Redesigning a nanobody against BolA-like protein 1

The site considered here on BolA-like protein 1, from Rhabditida, poses a problem of mixed chemistry. Its largely helical surface sets phenylalanine, leucine and cysteine among charged and polar side chains, so a binder has to cover nonpolar groups while leaving their neighbours access to water or a hydrogen-bonding partner.

Target sequence: MNTSKEGSVARAIHEKLHSFFSPIHLEVVCESYMHNVPKGSEKHFRVQIVSEKFEGCSVIQRHRLVNSCLADELSGHVHALRIDAIPPSKWMGQKTPESPHCRGGGGL

Starting nanobody sequence: EVQLVESGGGLVQAGESLRLSCAASGSISDDDVMGWYRQPPGKQREGVAAILGEDIIIYAESVKGRFAISKANAKNTVYLQMNSLRPEDTAVYYCKVYDDNTPYWGQGTQVTVSS

The predicted pose of the binder on its target:
Amino acid sequence: MNTSKEGSVARAIHEKLHSFFSPIHLEVVCESYMHNVPKGSEKHFRVQIVSEKFEGCSVIQRHRLVNSCLADELSGHVHALRIDAIPPSKWMGQKTPESPHCRGGGGL
Amino acid sequence: EVQLVESGGGLVQAGESLRLSCAASGSISDDDVMGWYRQPPGKQREGVAAILGEDIIIYAESVKGRFAISKANAKNTVYLQMNSLRPEDTAVYYCKVYDDNTPYWGQGTQVTVSS
Repeated sequence: MNTSKEGSVARAIHEKLHSFFSPIHLEVVCESYMHNVPKGSEKHFRVQIVSEKFEGCSVIQRHRLVNSCLADELSGHVHALRIDAIPPSKWMGQKTPESPHCRGGGGL
Repeated sequence: EVQLVESGGGLVQAGESLRLSCAASGSISDDDVMGWYRQPPGKQREGVAAILGEDIIIYAESVKGRFAISKANAKNTVYLQMNSLRPEDTAVYYCKVYDDNTPYWGQGTQVTVSS
């Protein structure tokens, strides 16, 4: 098992998404510290996933596929999952904005 | 409650084919994701194939070109045709239906591929 600061829920999310979608880019970030939950909690996540397997899918369909892949985490441990599921044809290397630590910059 | 009944597993030699079936009880929507997962010996369960609606199909790269998922909506049944089987395909295969917020799993069927 991973013994770093990365939690076991984040690792499970990463491994499941990597295995099934073979993404060219995958970022899994725990955002629980931003939401007034106990320290060390893994309840809130942001995911950016770029995969050829999303080509031809609507945004809603991509989200359903990702949510299905992570169904066990979503039905149990994870309270909120922000998903940015992008086909490579629509990705220019942009990063998904972080929640509210942006200085004055309209943290959209 | 949705119940899933899997069938079609067994022992085969490398290079042979098997067809798995999964019949679902209850109502299944076009918005549901249906699919197959497998758990090889000593390893964690991994996704194999998924189908959403009529024509959105995803395969894990390790099975692409050899496995085909399909469904028969009139029978609430999903199939996995497994061709050119290899010893590394040995696993317990599970059917899953993801119904909005609830995953439903079958009990699993063993597939064993000997050389």

Every structure and outcome here reflects a computational prediction, not a laboratory measurement. Residues are numbered sequentially along each chain rather than by an antibody scheme. Substitutions were always in the binder, and each variant was compared with its parent, the best design up to that point.

In the starting model, Asp31 in the binder's CDR1 formed a salt bridge with target Arg64, and Val33 lay against target Arg64 and Ser68. In CDR2, Ala50, Leu52, Ile56 and Ile58 together covered target Phe20, Phe21, Lys53, Cys57, Gln61 and Leu65. In CDR3, Lys96, Tyr98 and Pro103 met the target helix carrying Asn67, Ser68 and Ala71.

1. The predicted effect of Leu52 to Gln with Ile58 to Glu was to reduce binding sharply. Leu52 had rested on target Gln61 and Leu65, and Ile58 on target Phe20, Phe21, Lys53 and Leu65. The variant could not be placed reliably, plausibly because an amide and a carboxylate are costly to bury against so much hydrocarbon.

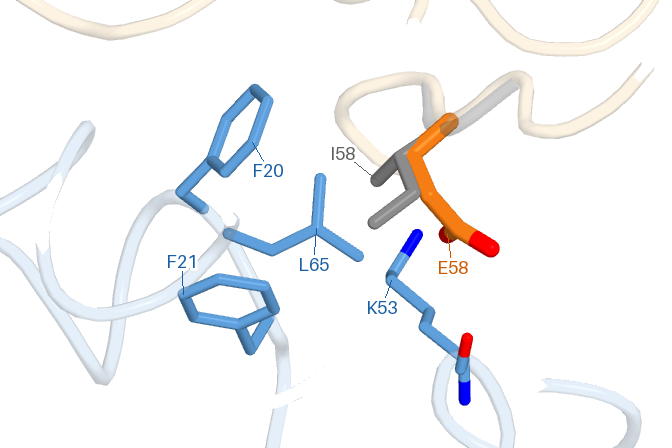
Ile58 to Glu laid onto the parent's pose, with the old side chain gray, the new one orange, and target Phe20, Phe21, Lys53 and Leu65 blue. In every panel, a dashed line is a polar contact in that particular model; some don't hold up in repeat predictions, and the text doesn't count them.

2. With Ile56 to Val and Pro103 to Ala, the nanobody was predicted to bind more strongly. Val56 kept the contact with target Cys57 but gave up Gln61, and Ala103 only grazed target Ala71, where proline had packed. Meanwhile binder Asp100 came against target Arg64 and hydrogen-bonded to Asn67. Removing the proline may have let CDR3 settle differently, though neither substitution was tested alone. Both were carried forward.

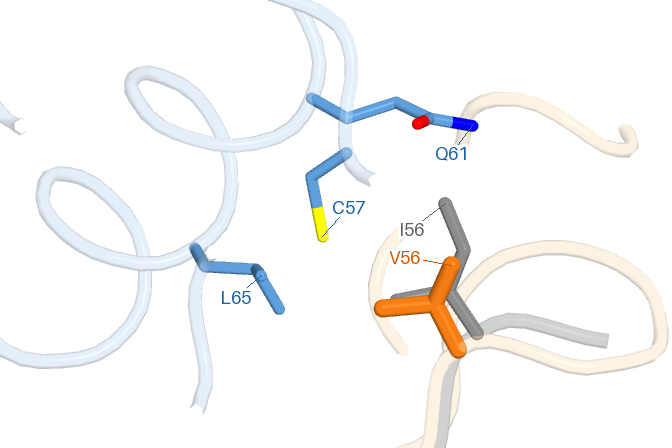
Ile56 to Val beside target Cys57, Gln61 and Leu65.

3. The form carrying Tyr98 to Trp and Ala103 to Met gripped the target far less tightly in the model. Trp98 kept target Asn67 and Ser68 but exchanged Ala71 for Arg64, while Met103 took up Ala71. Binder Leu52 also reached target Arg64, yet the hydrogen bond from binder Asp100 to target Asn67 disappeared. The extra bulk may have disturbed the fit of the loop.

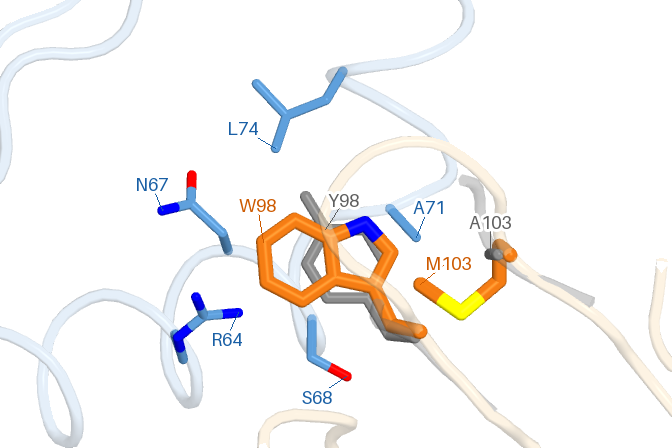
Tyr98 to Trp and Ala103 to Met near target Arg64, Asn67, Ser68 and Ala71.

4. For Leu52 to Ala with Tyr98 to Leu, the computed affinity was much lower than the parent's. No dependable binding geometry emerged. Alanine would have less reach toward target Gln61 and Leu65, and leucine lacks the flat ring that had lain along Asn67, Ser68 and Ala71, so either loss could have mattered.

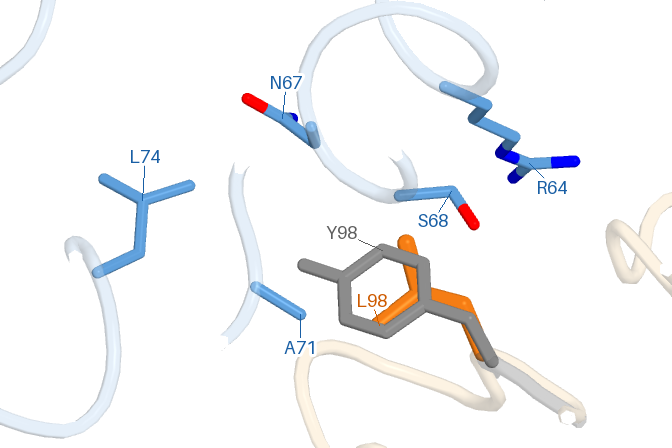
Tyr98 to Leu beside target Asn67, Ser68 and Ala71.

5. In the variant with Ala50 to Trp and Asp100 to Glu, the modelled interaction was greatly weakened. The binder's placement became uncertain. Ala50 had fitted against target Phe20, where an indole probably had too little room, and the longer glutamate may have upset Asp100's contacts with target Arg64 and Asn67.

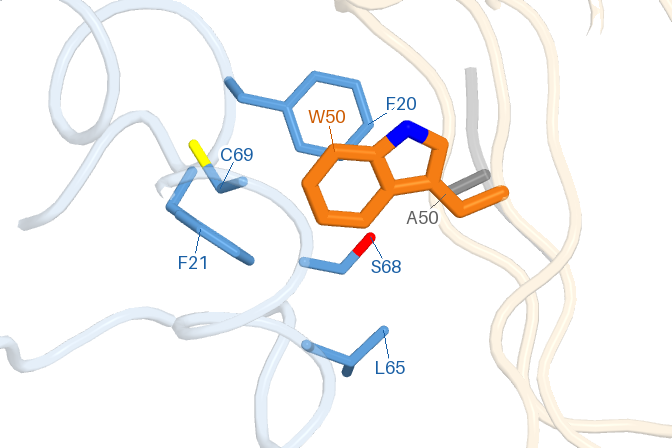
Ala50 to Trp near target Phe20, Phe21 and Leu65.

6. What Ala50 to Arg and Asp100 to Trp did to predicted binding was to reduce it severely. The same parent contacts were at stake, and again no convincing complex formed. Two chemically different large residues at position 50 had now fared badly, consistent with crowding near target Phe20, although each came with a substitution at 100.

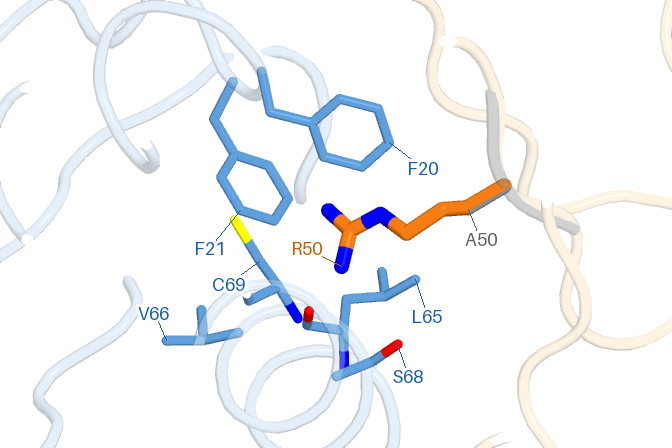
Ala50 to Arg laid onto the parent's pose, near target Phe20, Phe21, Leu65 and Cys69.

7. The binder with Leu52 to Ala and Ala103 to Pro was expected to bind far more weakly than the parent. It had no well-defined position on the target. Since proline at 103 had been compatible with the starting complex, the likelier cause was removing the leucine that covered target Gln61 and Leu65.

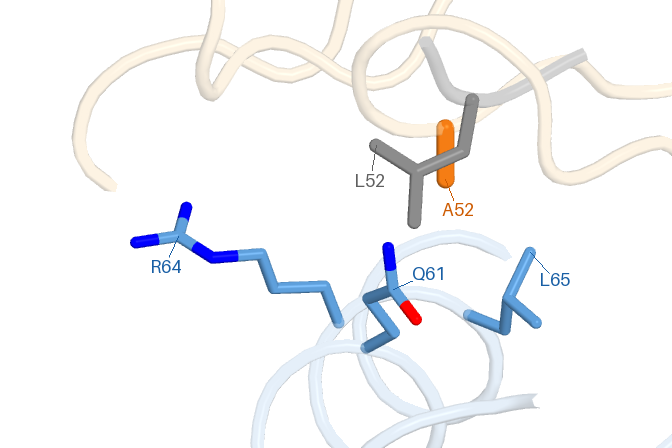
Leu52 to Ala beside target Gln61, Arg64 and Leu65.

8. The form with Asp31 to Trp and Ile58 to Trp had a much looser predicted grip. Its contacts could not be assigned with confidence. In the parent, Asp31 only brushed target Arg64, whereas Ile58 sat against Phe20, Lys53 and Leu65, which suggests that the bulk was harder to accommodate at 58.

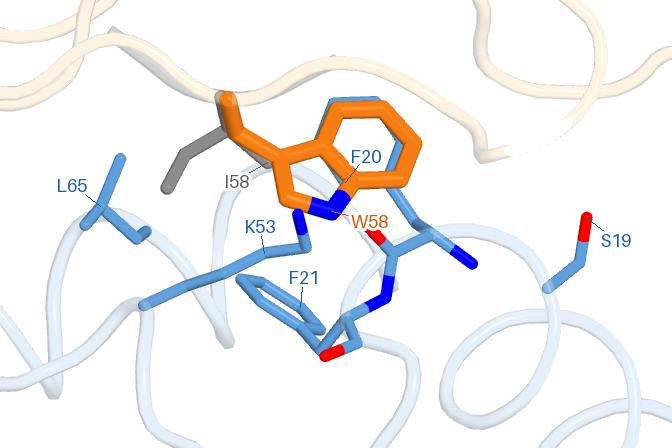
Ile58 to Trp laid onto the parent's pose, near target Phe20, Phe21, Lys53 and Leu65.

9. With Leu52 to Ser, Ile58 to Met and Asp100 to Asn, the computed affinity was far lower. No reliable arrangement was found. Serine would withdraw nonpolar cover from target Leu65, methionine would put a more flexible chain against Phe20, and asparagine would remove a charge beside Arg64. Their effects could not be separated.

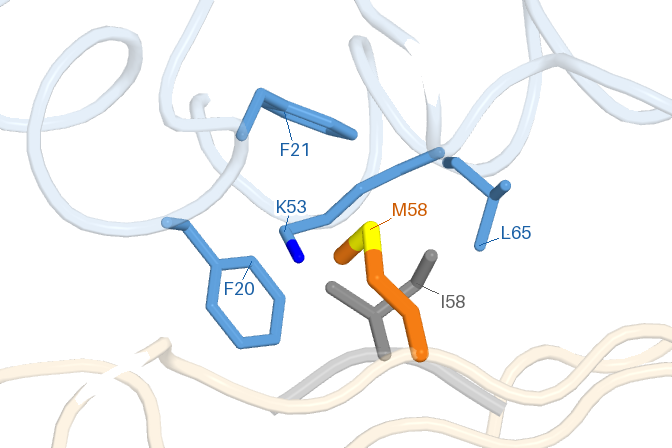
Ile58 to Met beside target Phe20, Phe21, Lys53 and Leu65.

10. In the variant with Asp31 to Leu and Leu52 to Ile, the predicted interaction was roughly preserved. Leu31 made no lasting contact, while Ile52 held target Gln61 and Leu65 and added Cys57. Binder Asp32 gained a hydrogen bond to target Gln61, binder Val33 shifted from target Ser68 to Gln61 and Leu65, and binder Ala50 lost target Phe20. Position 52 apparently accepted another branched hydrocarbon of the same size, but without a clear gain the parent was kept.

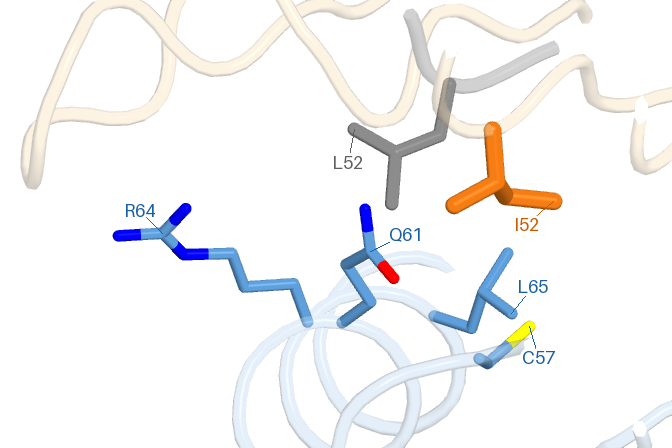
Leu52 to Ile beside target Cys57, Gln61, Arg64 and Leu65.

11. The computed effect of Val33 to Leu with Tyr98 to Arg was a large reduction in binding. The model could not settle on an orientation. Val33 had met target Arg64 and Ser68, and Tyr98 had shared Ser68. A longer side chain might crowd this helix, while arginine would replace aromatic packing with a positive charge.

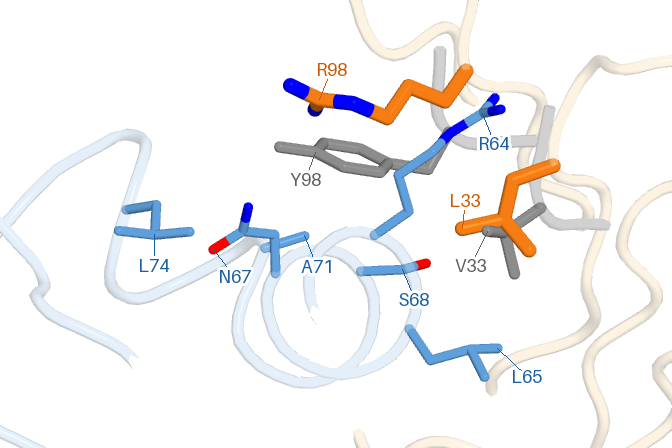
Val33 to Leu and Tyr98 to Arg near target Arg64, Asn67, Ser68 and Ala71.

12. With Lys96 to His and Asp100 to Lys, the nanobody was predicted to bind more strongly than the parent. His96 kept a hydrogen bond to target Ser68 but released its backbone. Binder framework residue Tyr37 now bonded to that serine and to the backbones of target Ser68 and Cys69, while binder Tyr98 left target Ala71. Lys100 lost the bond to target Asn67 and lay against Arg64 despite their like charges. The Tyr37 bonds, and relief of a close approach between binder Lys64 and target Lys53, may have outweighed those costs. Both substitutions were kept.

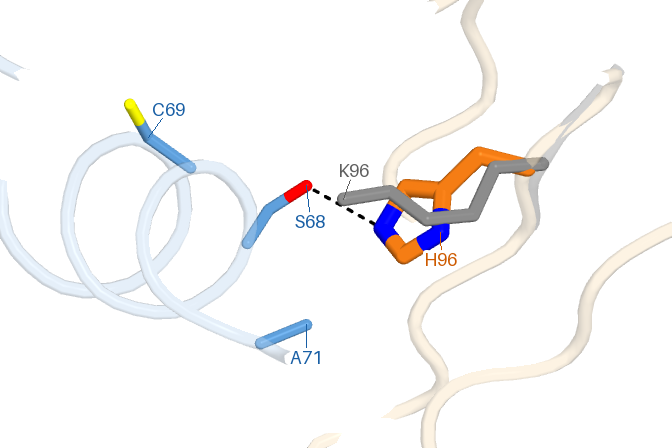
Lys96 to His beside target Ser68, Cys69 and Ala71.

13. The form with Glu54 to Asp and Thr102 to Lys gripped the target about as tightly in the model. Neither position made a persistent contact before or after, and the parent was retained.

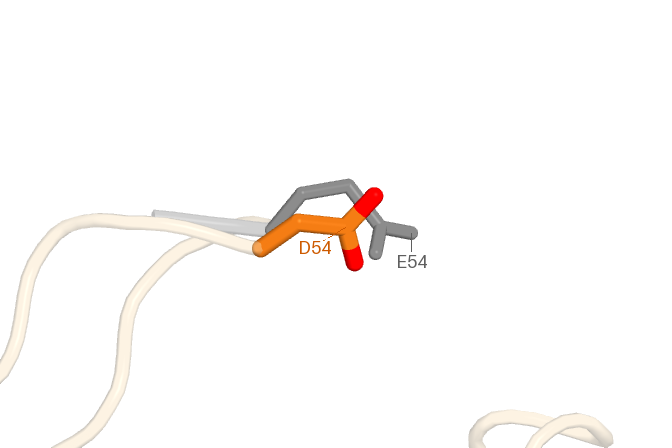
Glu54 to Asp, with no target residue near enough to be drawn.

14. For Glu54 to Asp, Val56 to Thr and Ala103 to Ser together, the predicted affinity was higher. Asp54 hydrogen-bonded to target Gln61, Thr56 eased away from Cys57, and Ser103, like alanine, only skimmed Ala71. Binder Asp31 and His96 gained packing against target Arg64 and Ser68 respectively, although binder Val33 lost that serine and binder Lys64 again approached target Lys53. Asp54 had made no bond in variant 13, so its reach may have depended on the accompanying changes, perhaps nearby Thr56. All three passed into the new parent.

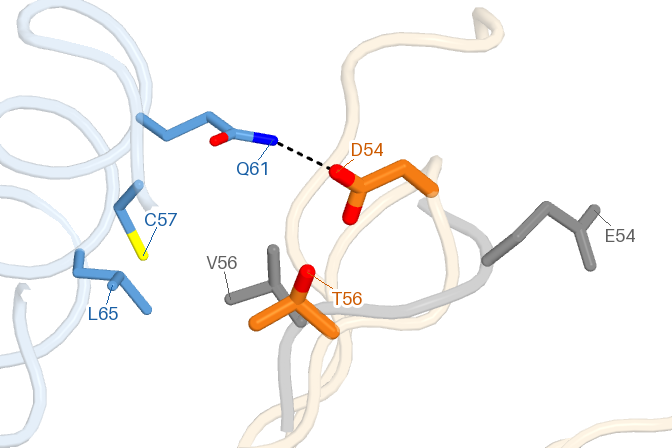
Val56 to Thr and Glu54 to Asp near target Cys57, Gln61 and Leu65.

15. In the variant with Leu52 to Met and Ile58 to Trp, the computed interaction was much weakened. No trustworthy complex resulted, although both replacements were hydrophobic. The surface around target Leu65, which both parent residues touched, seemed to select for shape as well.

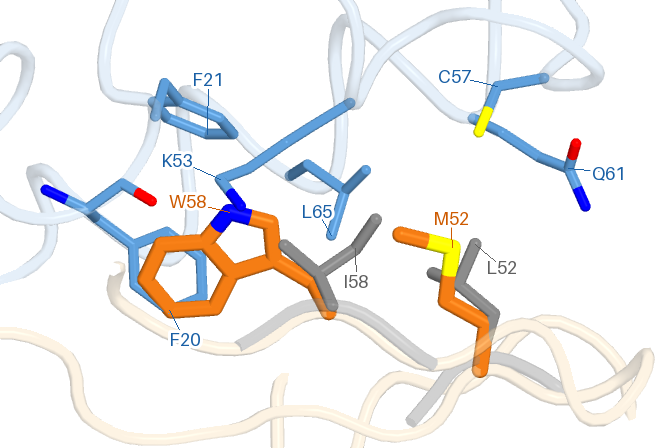
Ile58 to Trp and Leu52 to Met laid onto the parent's pose, near target Phe20, Lys53, Gln61 and Leu65.

16. What Val33 to Trp and Asp54 to Ser did to modelled binding was to cut it steeply. The binding geometry was left unresolved. Tryptophan may have been too large for valine's place against target Arg64, and serine may have fallen short of Gln61, the hydrogen-bonding partner of Asp54.

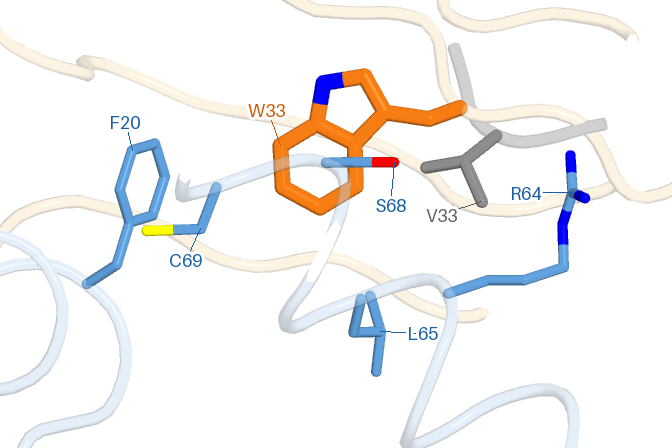
Val33 to Trp near target Phe20, Arg64, Leu65 and Ser68.

17. The binder with Leu52 to Asp and Ile58 to Leu was predicted to bind far more weakly. It could not be positioned with any certainty. A carboxylate against target Leu65 was the more obvious liability, so whether leucine could replace isoleucine against target Phe20 remained open.

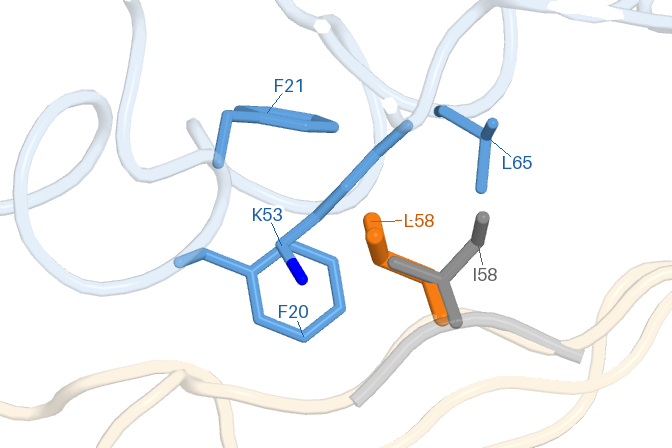
Ile58 to Leu laid onto the parent's pose, near target Phe20, Phe21, Lys53 and Leu65.

18. The form with Leu52 to Gln and Ser103 to Gly had a far weaker computed grip. It too lacked a reliable placement. Ser103 had scarcely met target Ala71, so suspicion fell mainly on losing leucine's packing against Gln61 and Leu65, though glycine could also have loosened CDR3.

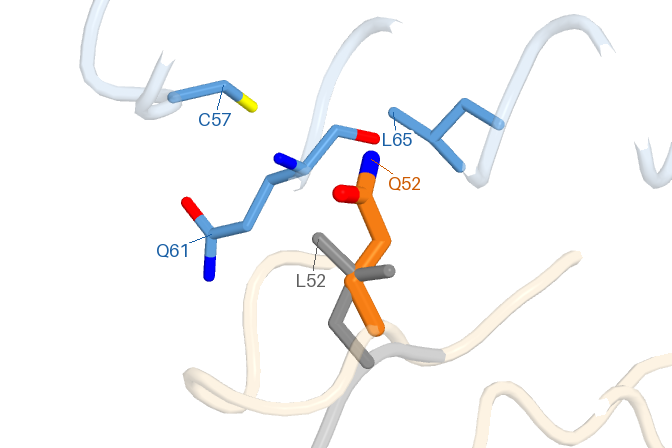
Leu52 to Gln beside target Cys57, Gln61 and Leu65.

The best design overall was variant 14, predicted to bind far better than the starting nanobody. Its net substitutions were Glu54 to Asp, Ile56 to Thr, Lys96 to His, Asp100 to Lys and Pro103 to Ser.

Final sequence: EVQLVESGGGLVQAGESLRLSCAASGSISDDDVMGWYRQPPGKQREGVAAILGDDTIIYAESVKGRFAISKANAKNTVYLQMNSLRPEDTAVYYCHVYDKNTSYWGQGTQVTVSS

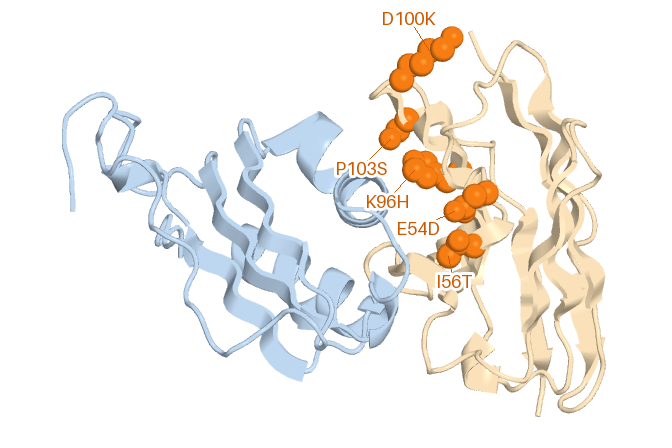
The whole final complex, with the target pale blue, the binder pale orange and the side chains that differ from the start as orange spheres.

Against this target, the predictions favor a closely fitted nonpolar centre over Phe20 and Leu65. On the binder, that means leucine or isoleucine at 52, isoleucine at 58 and a small residue such as alanine at 50, with Val33 and Tyr98 against the target helix around Arg64 and Asn67. The binder's unaltered framework also shared the final interface: Tyr37 bonded to the backbone of target Ser68 and Cys69, Gln44 bonded to target Glu15, Trp105 covered target Ala71, and Arg45 and Glu61 formed salt bridges with target Asp72 and Lys53 respectively.

Around that centre, the predictions favor hydrogen-bonding partners for target Gln61 and Ser68, as binder Asp54 and His96 provided, and small side chains at 56 and 103. Binder position 100 need not be acidic, despite facing an arginine. They disfavor small or polar residues at 52, added bulk at 33, 50 or 58, and replacement of Tyr98. Because every variant combined substitutions, these preferences remain inferences, with the most support at position 52.